The binder covers a patch of aromatic side chains, loops and exposed backbone on the FKBP-type PPIase domain of trigger factor from Bradyrhizobium diazoefficiens. It is a 69-residue minibinder that meets this surface with its second and third helices.

Target sequence: GDRVTINFKGTINGEVFEGGTGEGIQVVIGSNTFIPGFEEQLTGIGAGETRTLKVSFPKNYMNDKLAGQPAEFETTATSIEAPQDI

Starting binder: SLARRIDALFEELEARADSDRARRNAAAVAMLRMPRMLAESDEPPEEANRHFKRLMRRFLRARARRRRQ

Every structure and effect on binding described here comes from computation, not experiment. Each variant makes substitutions in the running best, which at first is the starting binder.

## Positions 21, 25 and 35

Binder Arg21 and Asn25 touch target Glu23, while Pro35 nestles among target Ile35, Phe57, Pro58 and Tyr61. Could Arg21→Glu, Asn25→Arg and Pro35→Ala give a tighter hold?

No, the predicted hold stays similar, and the starting binder remains. Ala35 keeps proline's partners, and new packing elsewhere may offset the fading contact with Glu23.

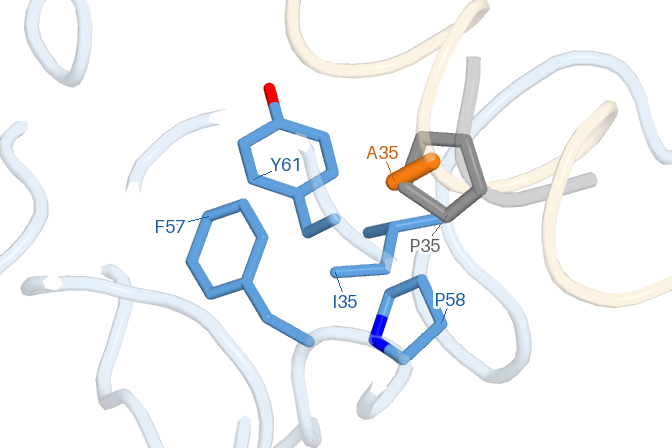
Pro35→Ala (old side chain gray, new orange) beside target Ile35, Phe57, Pro58 and Tyr61 (blue). These views use one predicted model apiece and draw its polar contacts as dashes; some don't hold up in repeat predictions, and the text doesn't count them.

## Positions 21, 32 and 52

Binder Leu32 lies against target Phe8, Phe34, Phe38 and Phe73; Arg21 meets target Glu23, and Phe52 target Met62. Is binding better after Arg21→Leu, Leu32→Gly and Phe52→Leu, or not?

It is predicted to be far worse, and no reliable complex emerges. Glycine plausibly empties the aromatic pocket and loosens the helix, though the other substitutions may contribute.

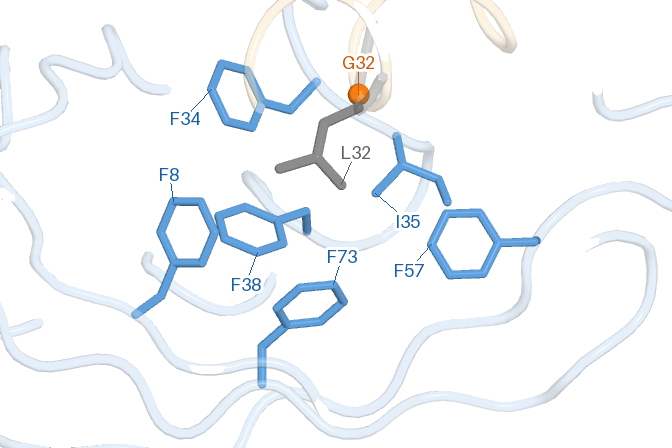
Leu32→Gly among target Phe8, Phe34, Phe38 and Phe73.

## Positions 31, 33 and 45

Binder Met31 touches target Gly19 and Tyr61, Arg33 target Thr33 and Phe34, and Pro45 target Asn60. What do Met31→Ser, Arg33→Asn and Pro45→Leu do to binding?

They weaken predicted binding and leave the binder's placement uncertain. Shortening two long side chains may cost packing, but no single substitution can be blamed.

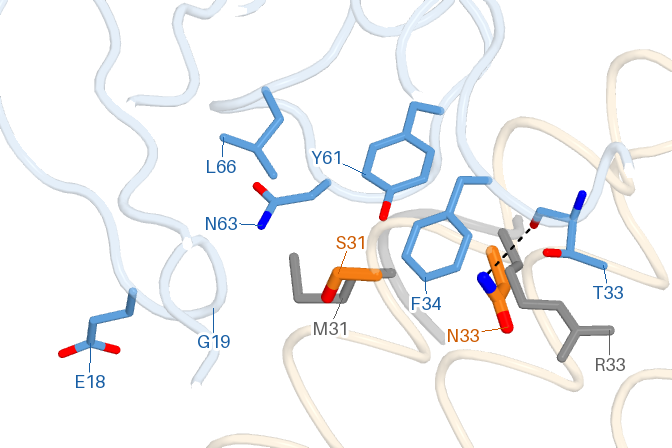
Met31→Ser and Arg33→Asn near target Gly19, Thr33, Phe34 and Tyr61.

## Arginine at 35

Binder Pro35 occupies the nonpolar hollow beside target Ile35 and Phe57. Does the Pro35→Arg variant bind less well than the running best?

Yes, far less well in the prediction, which yields no dependable arrangement. The hollow probably cannot accommodate a long, charged side chain.

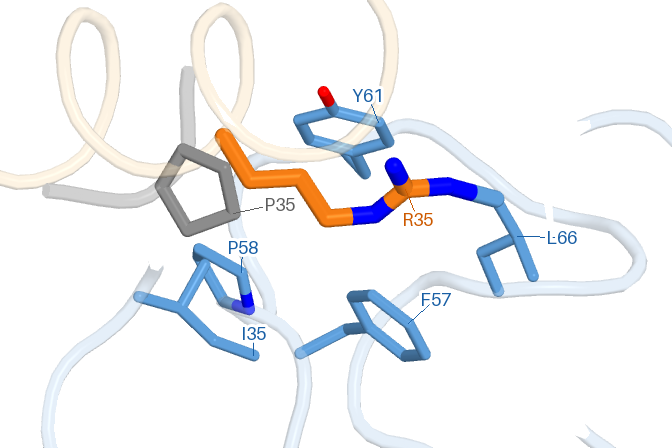
Pro35→Arg with target Ile35, Phe57, Pro58 and Tyr61.

## Glutamine at 25

Binder Asn25 hydrogen-bonds to the backbone of target Glu23 and touches target Ile25. Is Asn25→Gln worth pursuing?

Not by itself, as computed binding is about unchanged. The longer amide reaches target Gly22 and keeps the hydrogen bond, apparently doing much the same job.

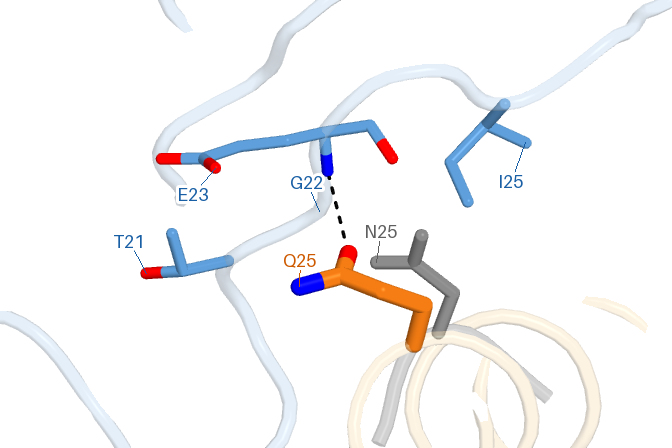
Asn25→Gln beside target Gly22, Glu23 and Ile25.

## Isoleucine at 28

Binder Ala28 only grazes target Phe8, Gly19 and Thr21. In brief, what is the expected effect of Ala28→Ile?

It is expected to have little effect, so alanine stays. Isoleucine rests against Phe8 and Gly19, but this added packing seems to bring no net benefit.

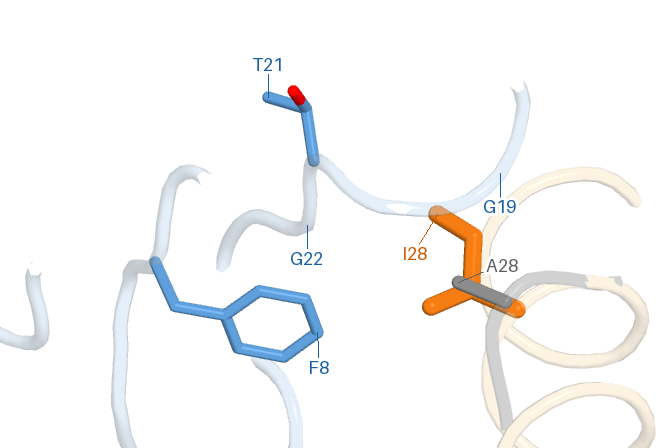
Ala28→Ile near target Phe8, Gly19 and Thr21.

## Tyrosine at 39

Binder Ala39, late in helix 2, has no lasting contact with the target. Could Ala39→Tyr tighten the hold?

Yes, the modelled hold is tighter, and this becomes the running best. The ring lies against target Pro36 and Pro58, and the residue hydrogen-bonds to target Ser56's backbone. Tyrosine likely extends the interface across a gap alanine cannot span.

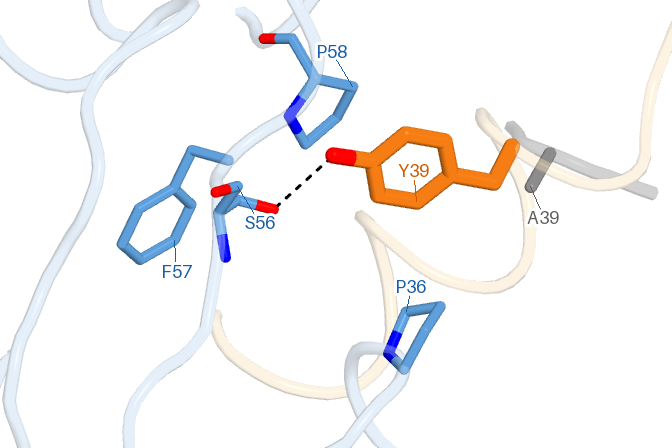
Ala39→Tyr with target Pro36, Ser56, Phe57 and Pro58.

## Serine at 35

Binder Pro35 still contacts target Ile35, Phe57, Pro58 and Tyr61. Is binding better after Pro35→Ser, or not?

Predicted binding is about the same, so proline stays. Serine keeps only Ile35 and Pro58, but binder Met31 now reaches target Phe57 and Phe73, perhaps compensating.

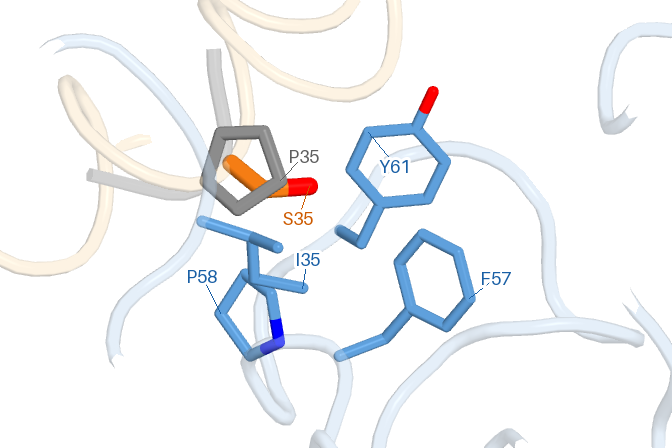
Pro35→Ser among target Ile35, Phe57, Pro58 and Tyr61.

## Tyrosine at 38

Binder Leu38 leans on the target loop bearing Pro58, Asn60 and Tyr61. What does Leu38→Tyr do to binding?

It weakens computed binding. Tyrosine keeps the same partners, while binder Val29 loses target Phe34. The larger ring may shift the helix, though the contacts offer no clear explanation.

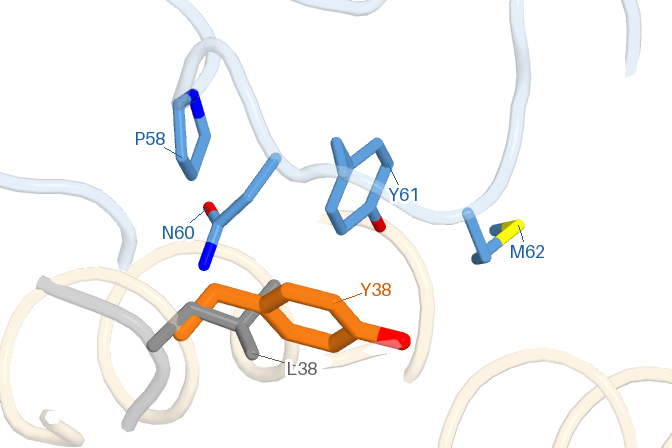
Leu38→Tyr beside target Pro58, Asn60 and Tyr61.

## Tyrosine at 36

Binder Arg36 hydrogen-bonds to the target backbone at Asn32 and Phe34. Does the Arg36→Tyr variant bind less well than the running best?

Yes, less well, by prediction. Tyrosine lies along the same loop without either bond, and binder Tyr39 loses its bond to target Ser56. Packing seems a poor replacement for arginine's hydrogen-bond donors.

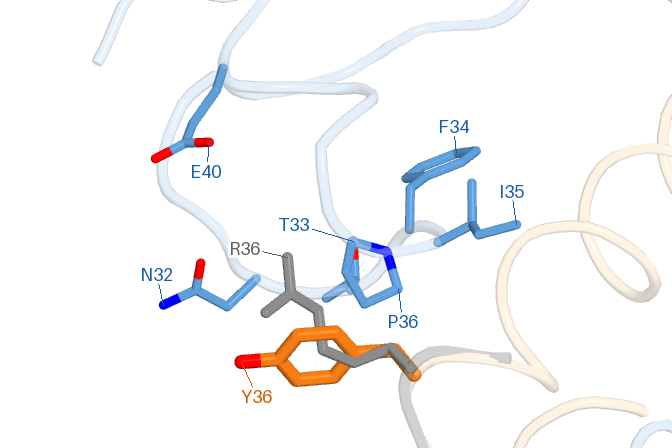
Arg36→Tyr with target Asn32, Thr33, Phe34 and Pro36.

## Positions 25, 34 and 35

Binder Asn25 bonds to target Glu23, while Met34 and Pro35 both touch target Tyr61. Is combining Asn25→Gln, Met34→Tyr and Pro35→Ser worth pursuing?

Not for binding, which is predicted to hold steady, so the running best stands. Gln25 keeps the bond, Tyr34 adds target Met62, and Ser35 gives up target Phe57 and Tyr61. Gains and losses may cancel.

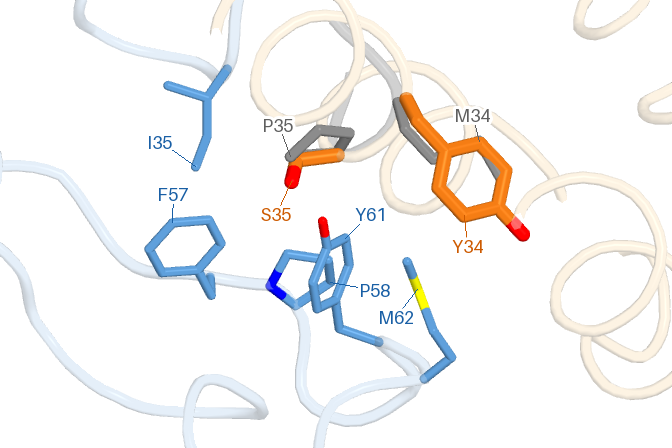
Pro35→Ser and Met34→Tyr near target Ile35, Pro58, Tyr61 and Met62.

## Positions 25, 39 and 53

Binder Asn25, Tyr39 and Lys53 bond to the target backbone at Glu23, Ser56 and Met62, respectively. What effect should we expect from Asn25→Asp, Tyr39→Ala and Lys53→Arg?

They are expected to diminish binding. Asp25 and Arg53 preserve their bonds, but Ala39 falls out of contact. Undoing the earlier tyrosine gain is the likeliest cause.

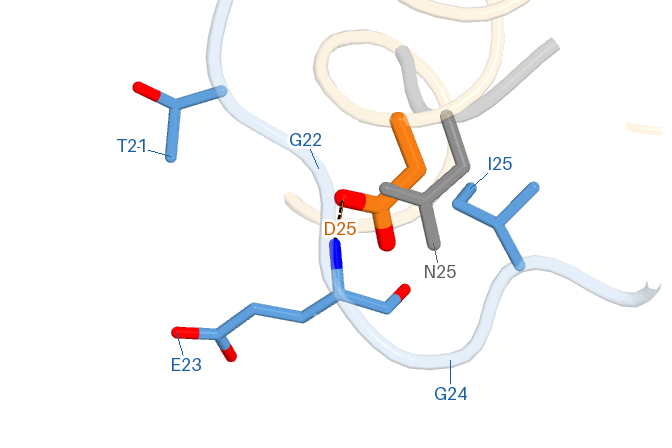
Asn25→Asp beside target Gly22, Glu23 and Ile25.

## Positions 25, 28 and 34

Binder Asn25 bonds to target Glu23, Ala28 skims target Gly19 and Thr21, and Met34 touches target Tyr61. Could Asn25→Gln, Ala28→Arg and Met34→Tyr give a tighter hold?

Yes, a tighter hold is predicted, and all three enter the running best. Arg28 hydrogen-bonds to Thr21's backbone, Gln25 keeps its bond, and Tyr34 adds target Met62. Arg28 plausibly matters, since the other two were neutral alongside Ser35, but it is never tested alone.

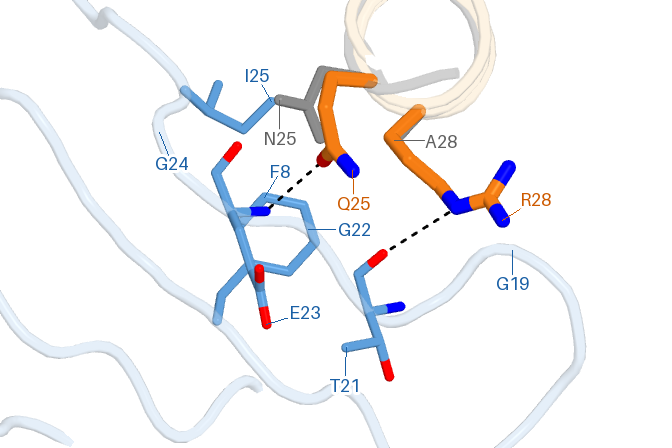
Asn25→Gln and Ala28→Arg with target Gly19, Thr21, Glu23 and Ile25.

## Positions 21, 25 and 36

Binder Arg21 and Arg36 now form salt bridges with target Glu23 and Glu40, respectively, and Gln25 bonds to Glu23's backbone. Is binding better after Arg21→Glu, Gln25→Ile and Arg36→Lys, or not?

No, computed binding is far worse. Both bridges and the Gln25 bond vanish, and Lys36 bonds to target Asn32 but no longer Phe34. These polar losses probably add up.

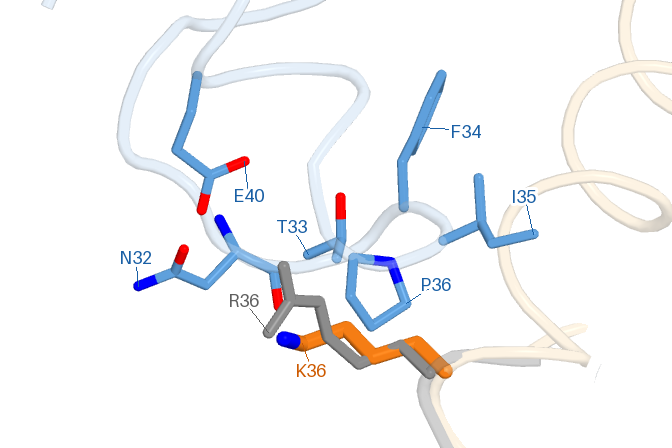
Arg36→Lys near target Asn32, Phe34 and Glu40.

## Positions 36, 40 and 53

Binder Arg36 engages target Asn32, Phe34 and Glu40. The binder's own Glu40 brushes target Asn32, and Lys53 rests on target Met62. What do Arg36→Met, Glu40→Asp and Lys53→Tyr do to binding?

They greatly weaken predicted binding, leaving no trustworthy complex to inspect. Methionine cannot replace arginine's polar contacts, a likely cause although not an isolated one.

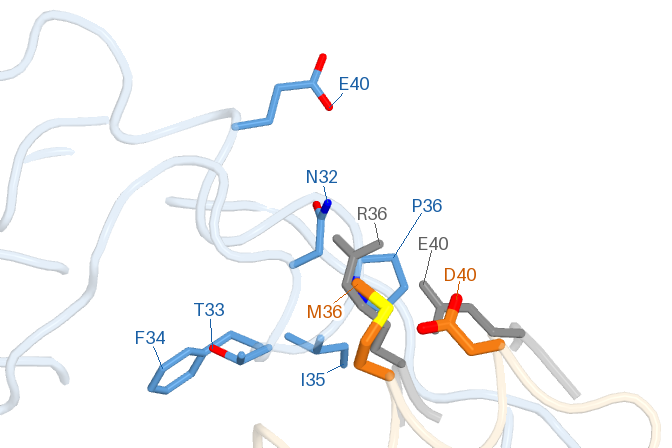
Binder Arg36→Met and Glu40→Asp beside target Asn32, Phe34 and Glu40.

## Positions 11, 45 and 59

Binder Pro45, in helix 3, touches target Asn60, while Glu11 in helix 1 and Phe59 in helix 3 lack consistent target contacts. Does the variant with Glu11→Ala, Pro45→Ala and Phe59→Leu bind less well than the running best?

No, it is predicted to bind better and takes its place. Ala45 still touches Asn60. Binder Arg28 gains a bond to target Gly19's backbone, though it and Gln25 lose some packing. The contacts do not clearly explain the gain.

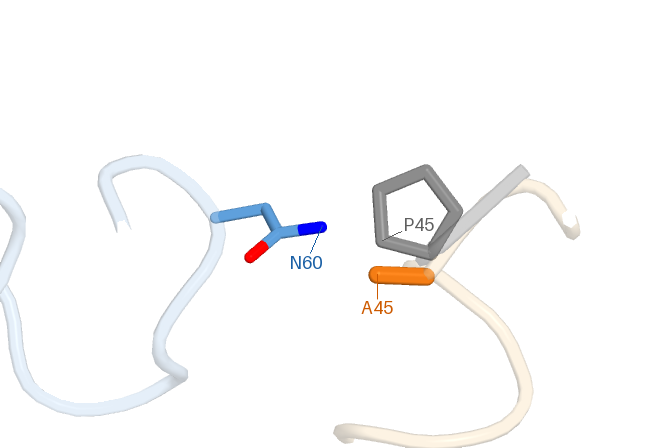
Pro45→Ala beside target Asn60.

## The design and its lessons

That variant is the overall best, predicted to bind far better than the start. It carries Glu11→Ala, Asn25→Gln, Ala28→Arg, Met34→Tyr, Ala39→Tyr, Pro45→Ala and Phe59→Leu.

Final binder: SLARRIDALFAELEARADSDRARRQAARVAMLRYPRMLYESDEPAEEANRHFKRLMRRLLRARARRRRQ

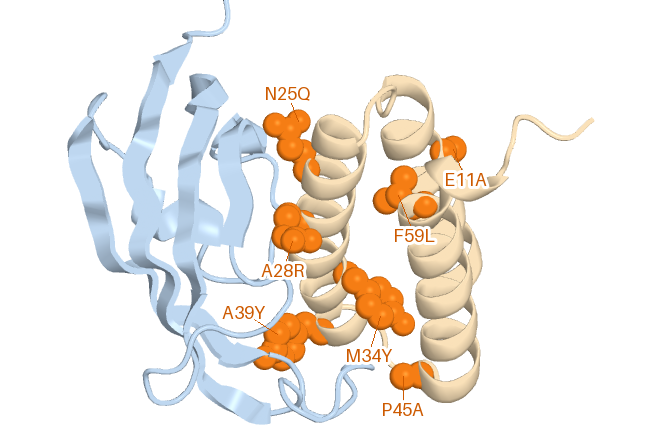
The final complex, with the target pale blue, the binder pale orange and side chains that differ from the start as orange spheres.

The predictions favor an interface carried by binder helix 2, with a nonpolar center: leucine at 32 among the target's phenylalanines, a small residue such as proline at 35, and leucine rather than tyrosine at 38. Around it, they favor side chains that reach the target's backbone: an amide at 25, arginine at 36, tyrosine at 39 and probably arginine at 28. They argue against a long, charged residue at 35 and against replacing Arg36. Less certainly, since those substitutions came in groups, they also disfavor shortening Met31, Leu32 or Arg33, or removing several polar contacts at once.